Q: What surface of the target does this binder cover?

A: A mostly helical face of an HPt domain-containing protein from Kordia, where hydrophobic side chains lie among charged ones. Structures and outcomes alike are computed, not measured, with each mutation judged by how a model rates the predicted interface.

Q: The target sequence is: MGYNLEKINAISDGDKDFIEAVVVTFIEEIPEDLVKLEQEVKSGNYEGIYQVSHKIKPNLDLLGMQESYDQNLQILSWSKAETNITDIVVIFESVSKKINDNIIELKKEFNLH

The starting 81-residue minibinder, our current lead, is: MTEEEREQEAIRRGRIVRDGVRRKIEKGPISAEKARYIAIALALQIHRTGDADEELVEELRSLFYLLVDEDDEDVLFYANN

Computed backbone of the complex, before any changes:
Amino acid sequence: MGYNLEKINAISDGDKDFIEAVVVTFIEEIPEDLVKLEQEVKSGNYEGIYQVSHKIKPNLDLLGMQESYDQNLQILSWSKAETNITDIVVIFESVSKKINDNIIELKKEFNLH
Amino acid sequence: MTEEEREQEAIRRGRIVRDGVRRKIEKGPISAEKARYIAIALALQIHRTGDADEELVEELRSLFYLLVDEDDEDVLFYANN
Repeated sequence: MGYNLEKINAISDGDKDFIEAVVVTFIEEIPEDLVKLEQEVKSGNYEGIYQVSHKIKPNLDLLGMQESYDQNLQILSWSKAETNITDIVVIFESVSKKINDNIIELKKEFNLH
Repeated sequence: MTEEEREQEAIRRGRIVRDGVRRKIEKGPISAEKARYIAIALALQIHRTGDADEELVEELRSLFYLLVDEDDEDVLFYANN
């Protein structure tokens, strides 16, 4: 529901080490991106918001995080238009929670802790 | 875990991804859609290692001729920066 592995399964050709390597790297990299995105949102820096949100977009696609992906697109649109900072704050809190919840579930699926 | 140990684990994971990509390419042609997701996986490794692994960058560049969609610009941006 919060993520799906169809796309990464399709490119891994059944290589479980490949899949795990990508998932672990996501789990390590994306939270750092979220911290930076939070900082940009708090400062109202639309260009910084756009750049970080743009960076995480393809990774959300790869792991099938559709709800987070759609909300992130809204952040991208508003930040590019340099508007709606109050809405960006609210949506960012939702995106961050959903991605972190998905990371918890990924850790369970891959027996990481 | 020290920062050095974290860095070495990231390098090892990048190597696993690179080798898997090479095996996939060696088996035959891949669709542009698969090339896009492969490029995203490689770019994720490159960002994690901070461009320390030139072989990952070369592997991503080998896919450039298969990337025909404007949405692939995200992957190309990260590979070039």

What does R36Y/A41L/L44H do?

A: In binder helix 2, R36 forms a salt bridge with target D61, A41 grazes target I11, V22 and L62, and L44 rests against target T25, F26 and E29. The mutant scores level with the lead and is not kept. The salt bridge goes, while L41 meets target F18 and V22, and H44 hydrogen-bonds to target E29 and N59. Gains may offset losses.

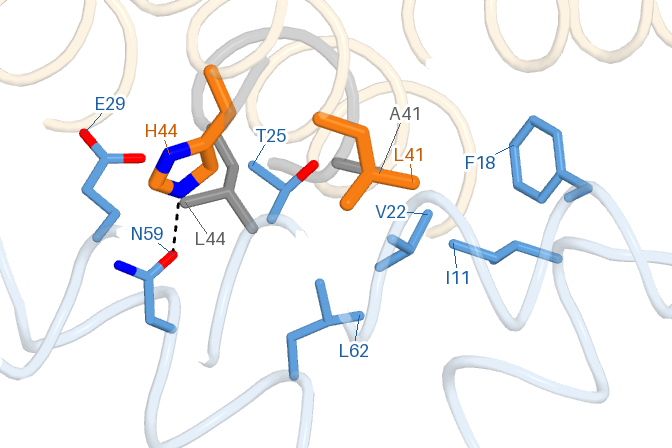
L44H and A41L near target F18, V22, E29 and N59, with old side chains gray, new ones orange and target residues blue. The close-ups each come from a single predicted structure, whose polar contacts are dashed; a bond that most other predictions lack is treated as absent in the text.

Q: And Y37W?

A: Binder Y37, in helix 2, lies against target K7, I11, D61 and L62, hydrogen-bonding to K7 and D61. The mutant is expected to be a weaker binder. Tryptophan keeps the packing but loses both bonds, suggesting that the tyrosine hydroxyl matters.

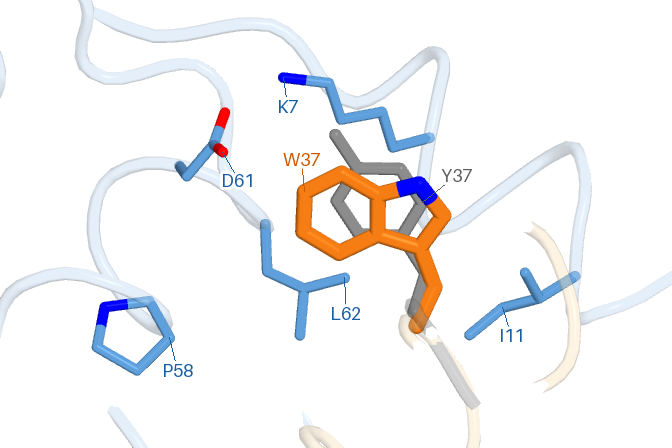
Y37W beside target K7, I11, D61 and L62.

Q: What about V17A/G20K/D74S?

A: In binder helix 1, V17 contacts target F18 and G20 just brushes it. D74, in helix 4, touches target P58, hydrogen-bonds to H54 and pairs with K57. The combination is predicted to destabilize the complex greatly. The binder cannot be placed reliably, so contacts cannot say which mutation is responsible.

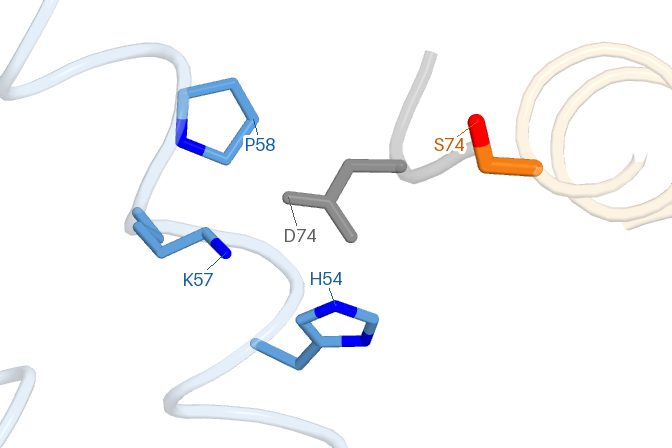
D74S laid onto the lead's pose, near target H54, K57 and P58.

Q: How does V17M fare?

A: It replaces the valine against target F18, and scores far below the lead. Methionine reaches target A21 and V22 as well, but binder R13, I16 and K27 lose contacts with target T25, A21 and D13, respectively. The longer side chain may unseat helix 1.

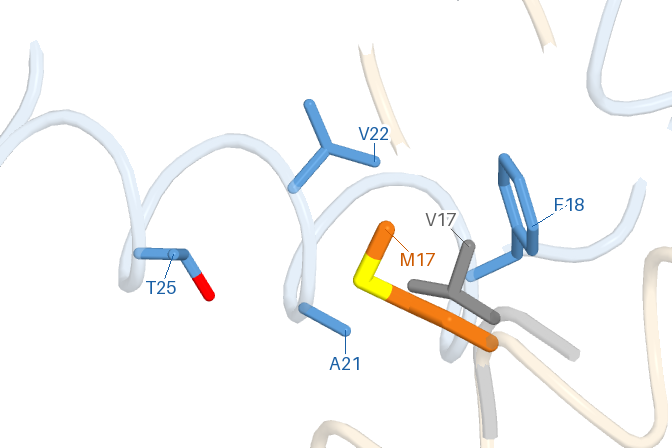
V17M with target F18, A21 and V22.

Q: What happens with Y78Q?

A: Binder Y78, in helix 4, leans on target K55. Predicted binding is essentially unchanged, so the lead stands. Glutamine touches target P58 and hydrogen-bonds to N59, perhaps an even trade.

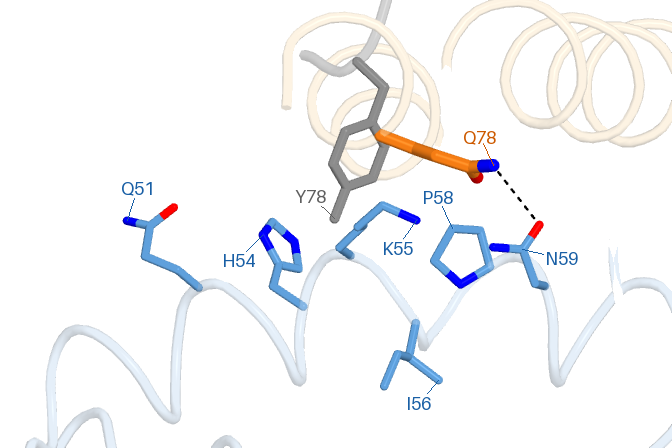
Y78Q near target K55, P58 and N59.

Q: And V17W/V21Y/D74L?

A: Both helix 1 valines contact target F18, while binder D74 bonds to target H54 and K57. This mutant is expected to be a much weaker binder. No dependable arrangement emerges. Crowding around F18 and loss of the aspartate's charge are both plausible causes.

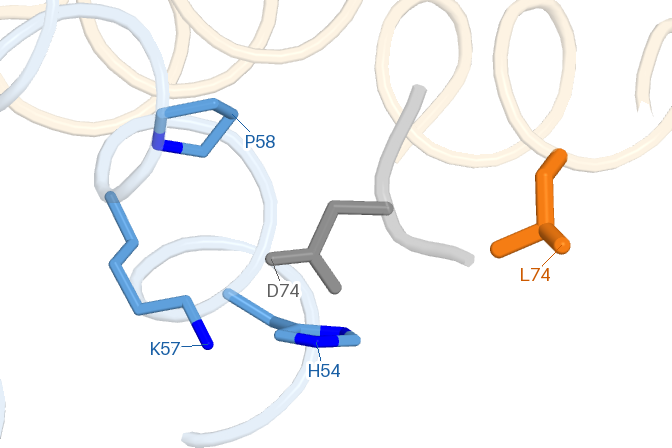
D74L laid onto the lead's pose, beside target H54, K57 and P58.

Q: What does Y78W do?

A: Swapping out the tyrosine against target K55 makes no appreciable predicted difference. Tryptophan finds no lasting contact, which suggests that this design depends little on position 78.

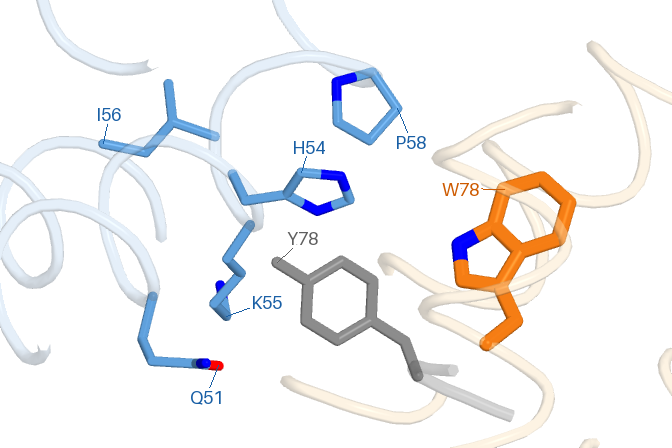
Y78W near target H54, K55 and P58.

Q: What about A41W?

A: Binder A41 only skims target I11, V22 and L62. The mutation is expected to hurt badly. Tryptophan presses against all three plus target I8, S12 and F18, while binder H47 shifts from target K55 to E29. Leucine was tolerated here alongside other mutations, so the larger ring probably overfills the space.

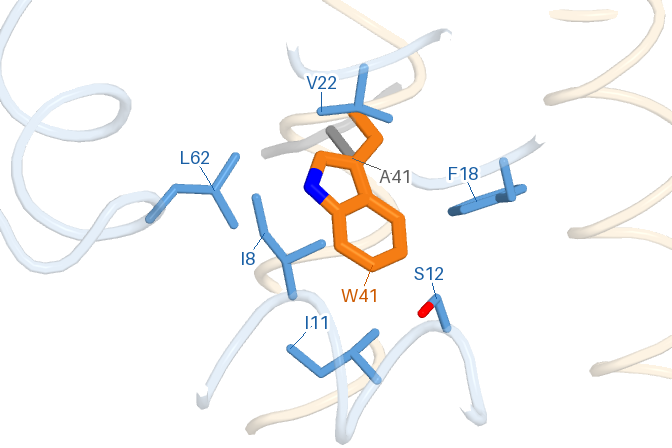
A41W among target I8, I11, S12, F18, V22 and L62.

Q: How does R48F fare?

A: Binder R48, in helix 2, touches target T25 and forms a salt bridge with E28. The mutant scores below the lead. Phenylalanine lies against target T25, E28 and E29, a polar, acidic patch that likely suits a nonpolar ring poorly.

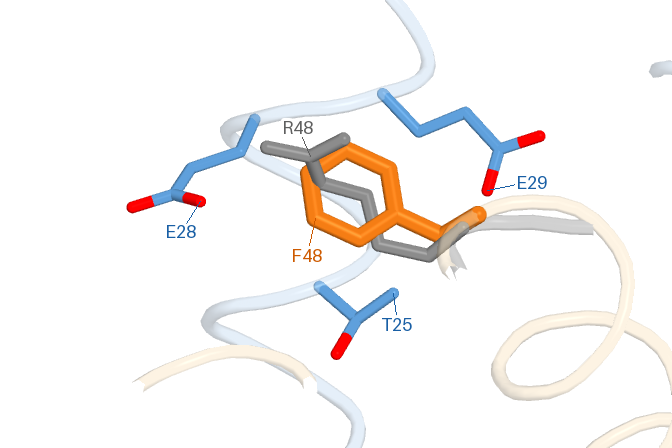
R48F beside target T25, E28 and E29.

Q: And I40L/L44I/D74Y?

A: Binder I40, in helix 2, sits against target P58 and L62, L44 against target T25, F26 and E29, and D74 against target H54, K57 and P58. Together the mutations are predicted to destabilize the complex severely. The binder's placement becomes uncertain, leaving no contacts to explain why.

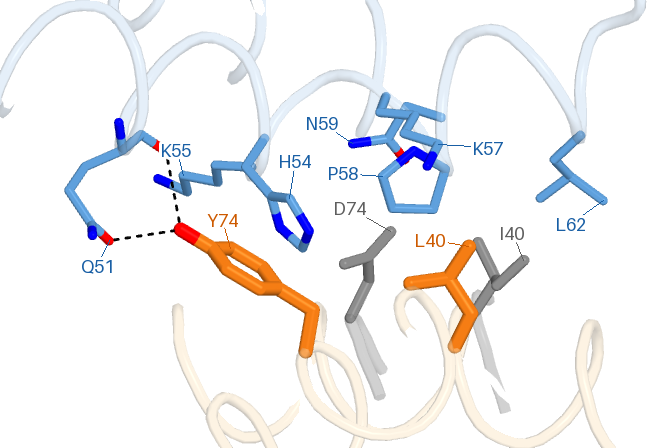
D74Y and I40L laid onto the lead's pose, near target H54, K57, P58 and L62.

Q: What happens with R48S?

A: This removes the arginine that meets target T25 and E28. It is expected to help, and the mutant becomes the current lead. Serine hydrogen-bonds to target E29, binder R6 replaces R13 in pairing with target E28, and binder K24 bonds to the backbone of target A10. A small polar group seems to fit this acidic patch better than either large one.

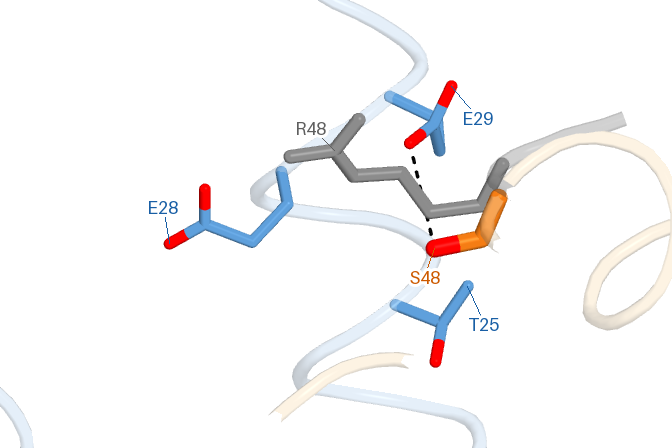
R48S beside target T25, E28 and E29.

Q: What about R13P?

A: Binder R13, in helix 1, contacts target A21 and V24 and hydrogen-bonds to T25. The mutant scores above the current lead and replaces it. Proline keeps only the A21 contact, and the new bonds from binder R6 and K24 disappear, while binder F77 gains target K55. These contacts do not readily explain the gain, especially as proline usually strains helices.

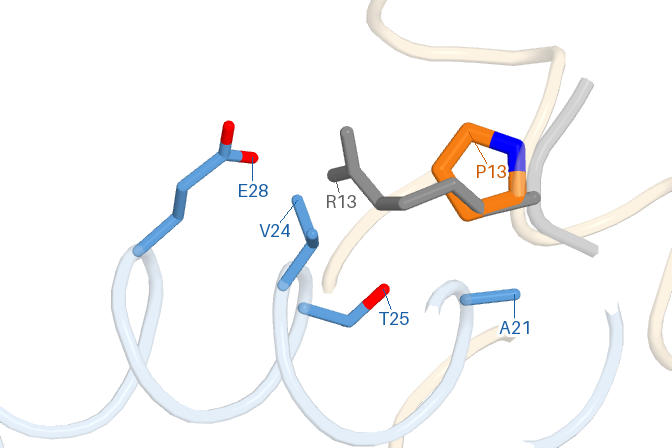
R13P near target A21, V24 and T25.

Q: And P13R/K34D/Y78F?

A: Binder P13 touches target A21, and K34, in helix 2, touches target I11. Binder Y78 now lies against target K55, P58 and N59, hydrogen-bonding to N59. The mutant is expected to be a stronger binder and becomes the current lead. Arginine regains target V24 and T25, D34 keeps target I11, and F78 keeps the packing without the hydrogen bond. Binder K24 recovers target A10 and D13. No single mutation can be credited.

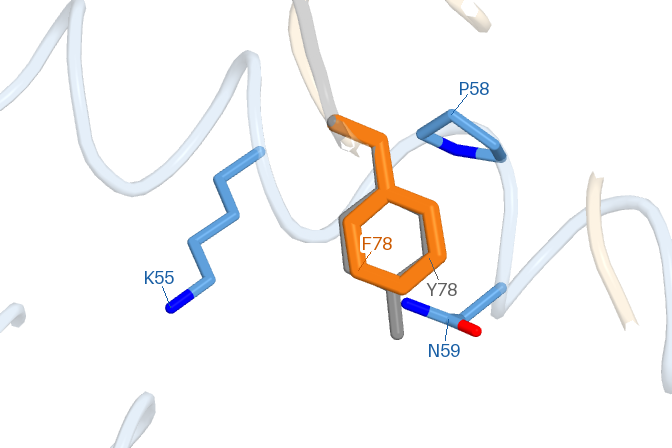
Y78F with target K55, P58 and N59.

Q: What does K24R/I38E/L44K do?

A: Binder K24, in helix 1, bonds to target A10 and D13 and, like I38 in helix 2, touches target I11. Binder L44 covers target T25, F26 and E29. The mutant scores far below the current lead. It has no trustworthy modelled position, possibly because charges replace two hydrophobic interface residues.

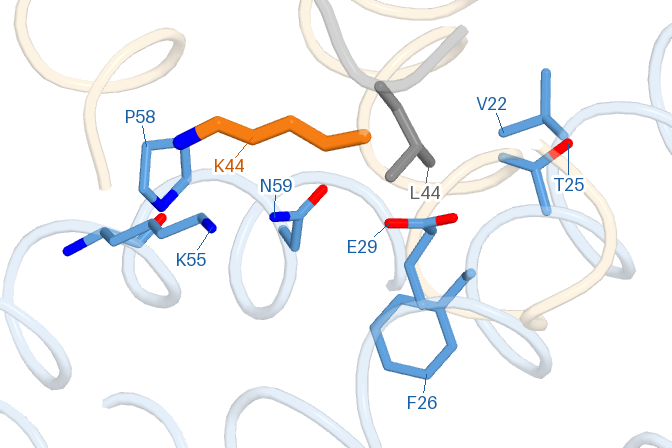
L44K laid onto the lead's pose, near target T25, F26 and E29.

Q: How does R6K/Q45L/E54K fare?

A: Binder R6, in helix 1, scarcely reaches target E28. Q45, in helix 2, hydrogen-bonds to target T25, and binder E54, in helix 3, has no consistent target partner. The set is predicted to be neutral and is not kept. Neither lysine holds a target contact. Leucine still touches T25, and binder R13 pairs with target E28, perhaps offsetting the lost bond.

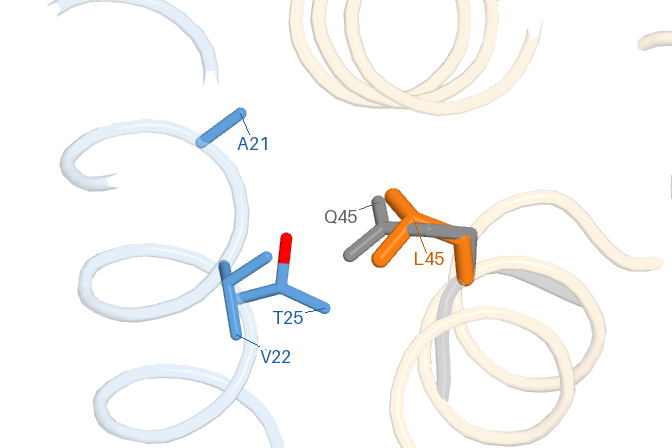
Q45L near target A21, V22 and T25.

Q: And R13H?

A: Binder R13 again meets target A21, V24 and T25. The mutant scores on a par with the current lead, so arginine stays. Histidine keeps A21 and V24 without the T25 hydrogen bond, which appears dispensable, as with proline.

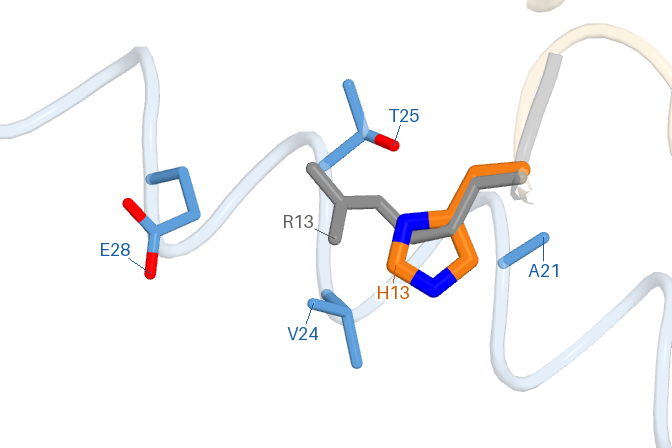
R13H beside target A21, V24 and T25.

Q: What about D34F/I40F/F78W?

A: Binder D34 touches target I11, I40 meets target P58 and L62, and F78 covers target K55, P58 and N59. The combination is expected to hurt. F34 adds target A10, but F40 loses L62 and W78 has no stable contact. Binder E73 gains bonds to target H54 and K57, while binder D74 loses its bond to H54. The added bulk may shift the interface.

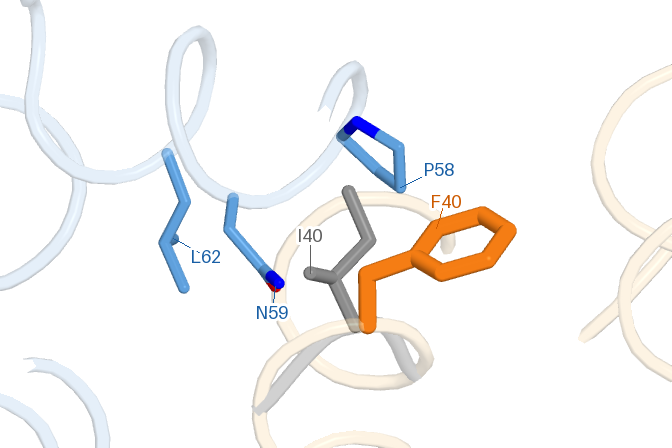
I40F near target P58, N59 and L62.

Q: What does Q45L do alone?

A: It replaces the glutamine bonded to target T25, and predicted binding holds about steady, so the lead stays. Leucine again rests on T25 while binder R13 pairs with target E28, suggesting that the hydrogen bond is replaceable.

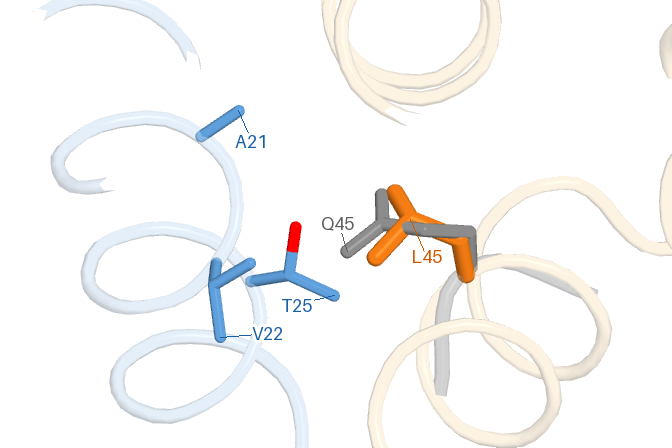
Q45L with target A21, V22 and T25.

Q: Which design comes out best overall?

A: The one carrying K34D/R48S/Y78F, which has a confidently modelled interface and is expected to be a much stronger binder than the start. Its sequence is: MTEEEREQEAIRRGRIVRDGVRRKIEKGPISAEDARYIAIALALQIHSTGDADEELVEELRSLFYLLVDEDDEDVLFFANN

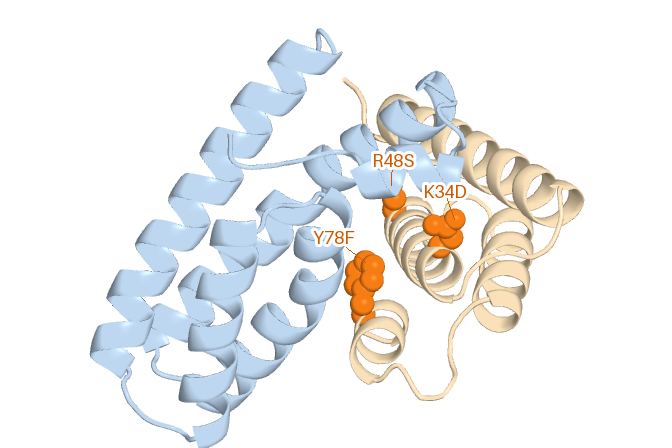
The final complex, with the target pale blue, the binder pale orange and the side chains of K34D/R48S/Y78F as orange spheres.

Q: What does this target want from a binder?

A: The predictions favor a closely fitted hydrophobic center: binder V17 and V21 on target F18, I38 on target I11, I40 on target P58 and L62, and L44 on target T25 and F26. Binder F77 and F78 add packing around target K55, though position 78 tolerates other residues in the starting design.

Around that center, they favor tyrosine at 37 bonding to target D61, a small polar residue at 48 beside target E29, and binder K24 and K27 near target D13. Binder D74 looks worth keeping for target H54 and K57, although it changes only alongside other mutations. Binder positions 13 and 45 are more permissive.

They disfavor methionine at 17, tryptophan at 37 or 41, phenylalanine at 48 and, less certainly, charges at 38 and 44. On this surface, a larger side chain can touch more of the target and still weaken predicted binding.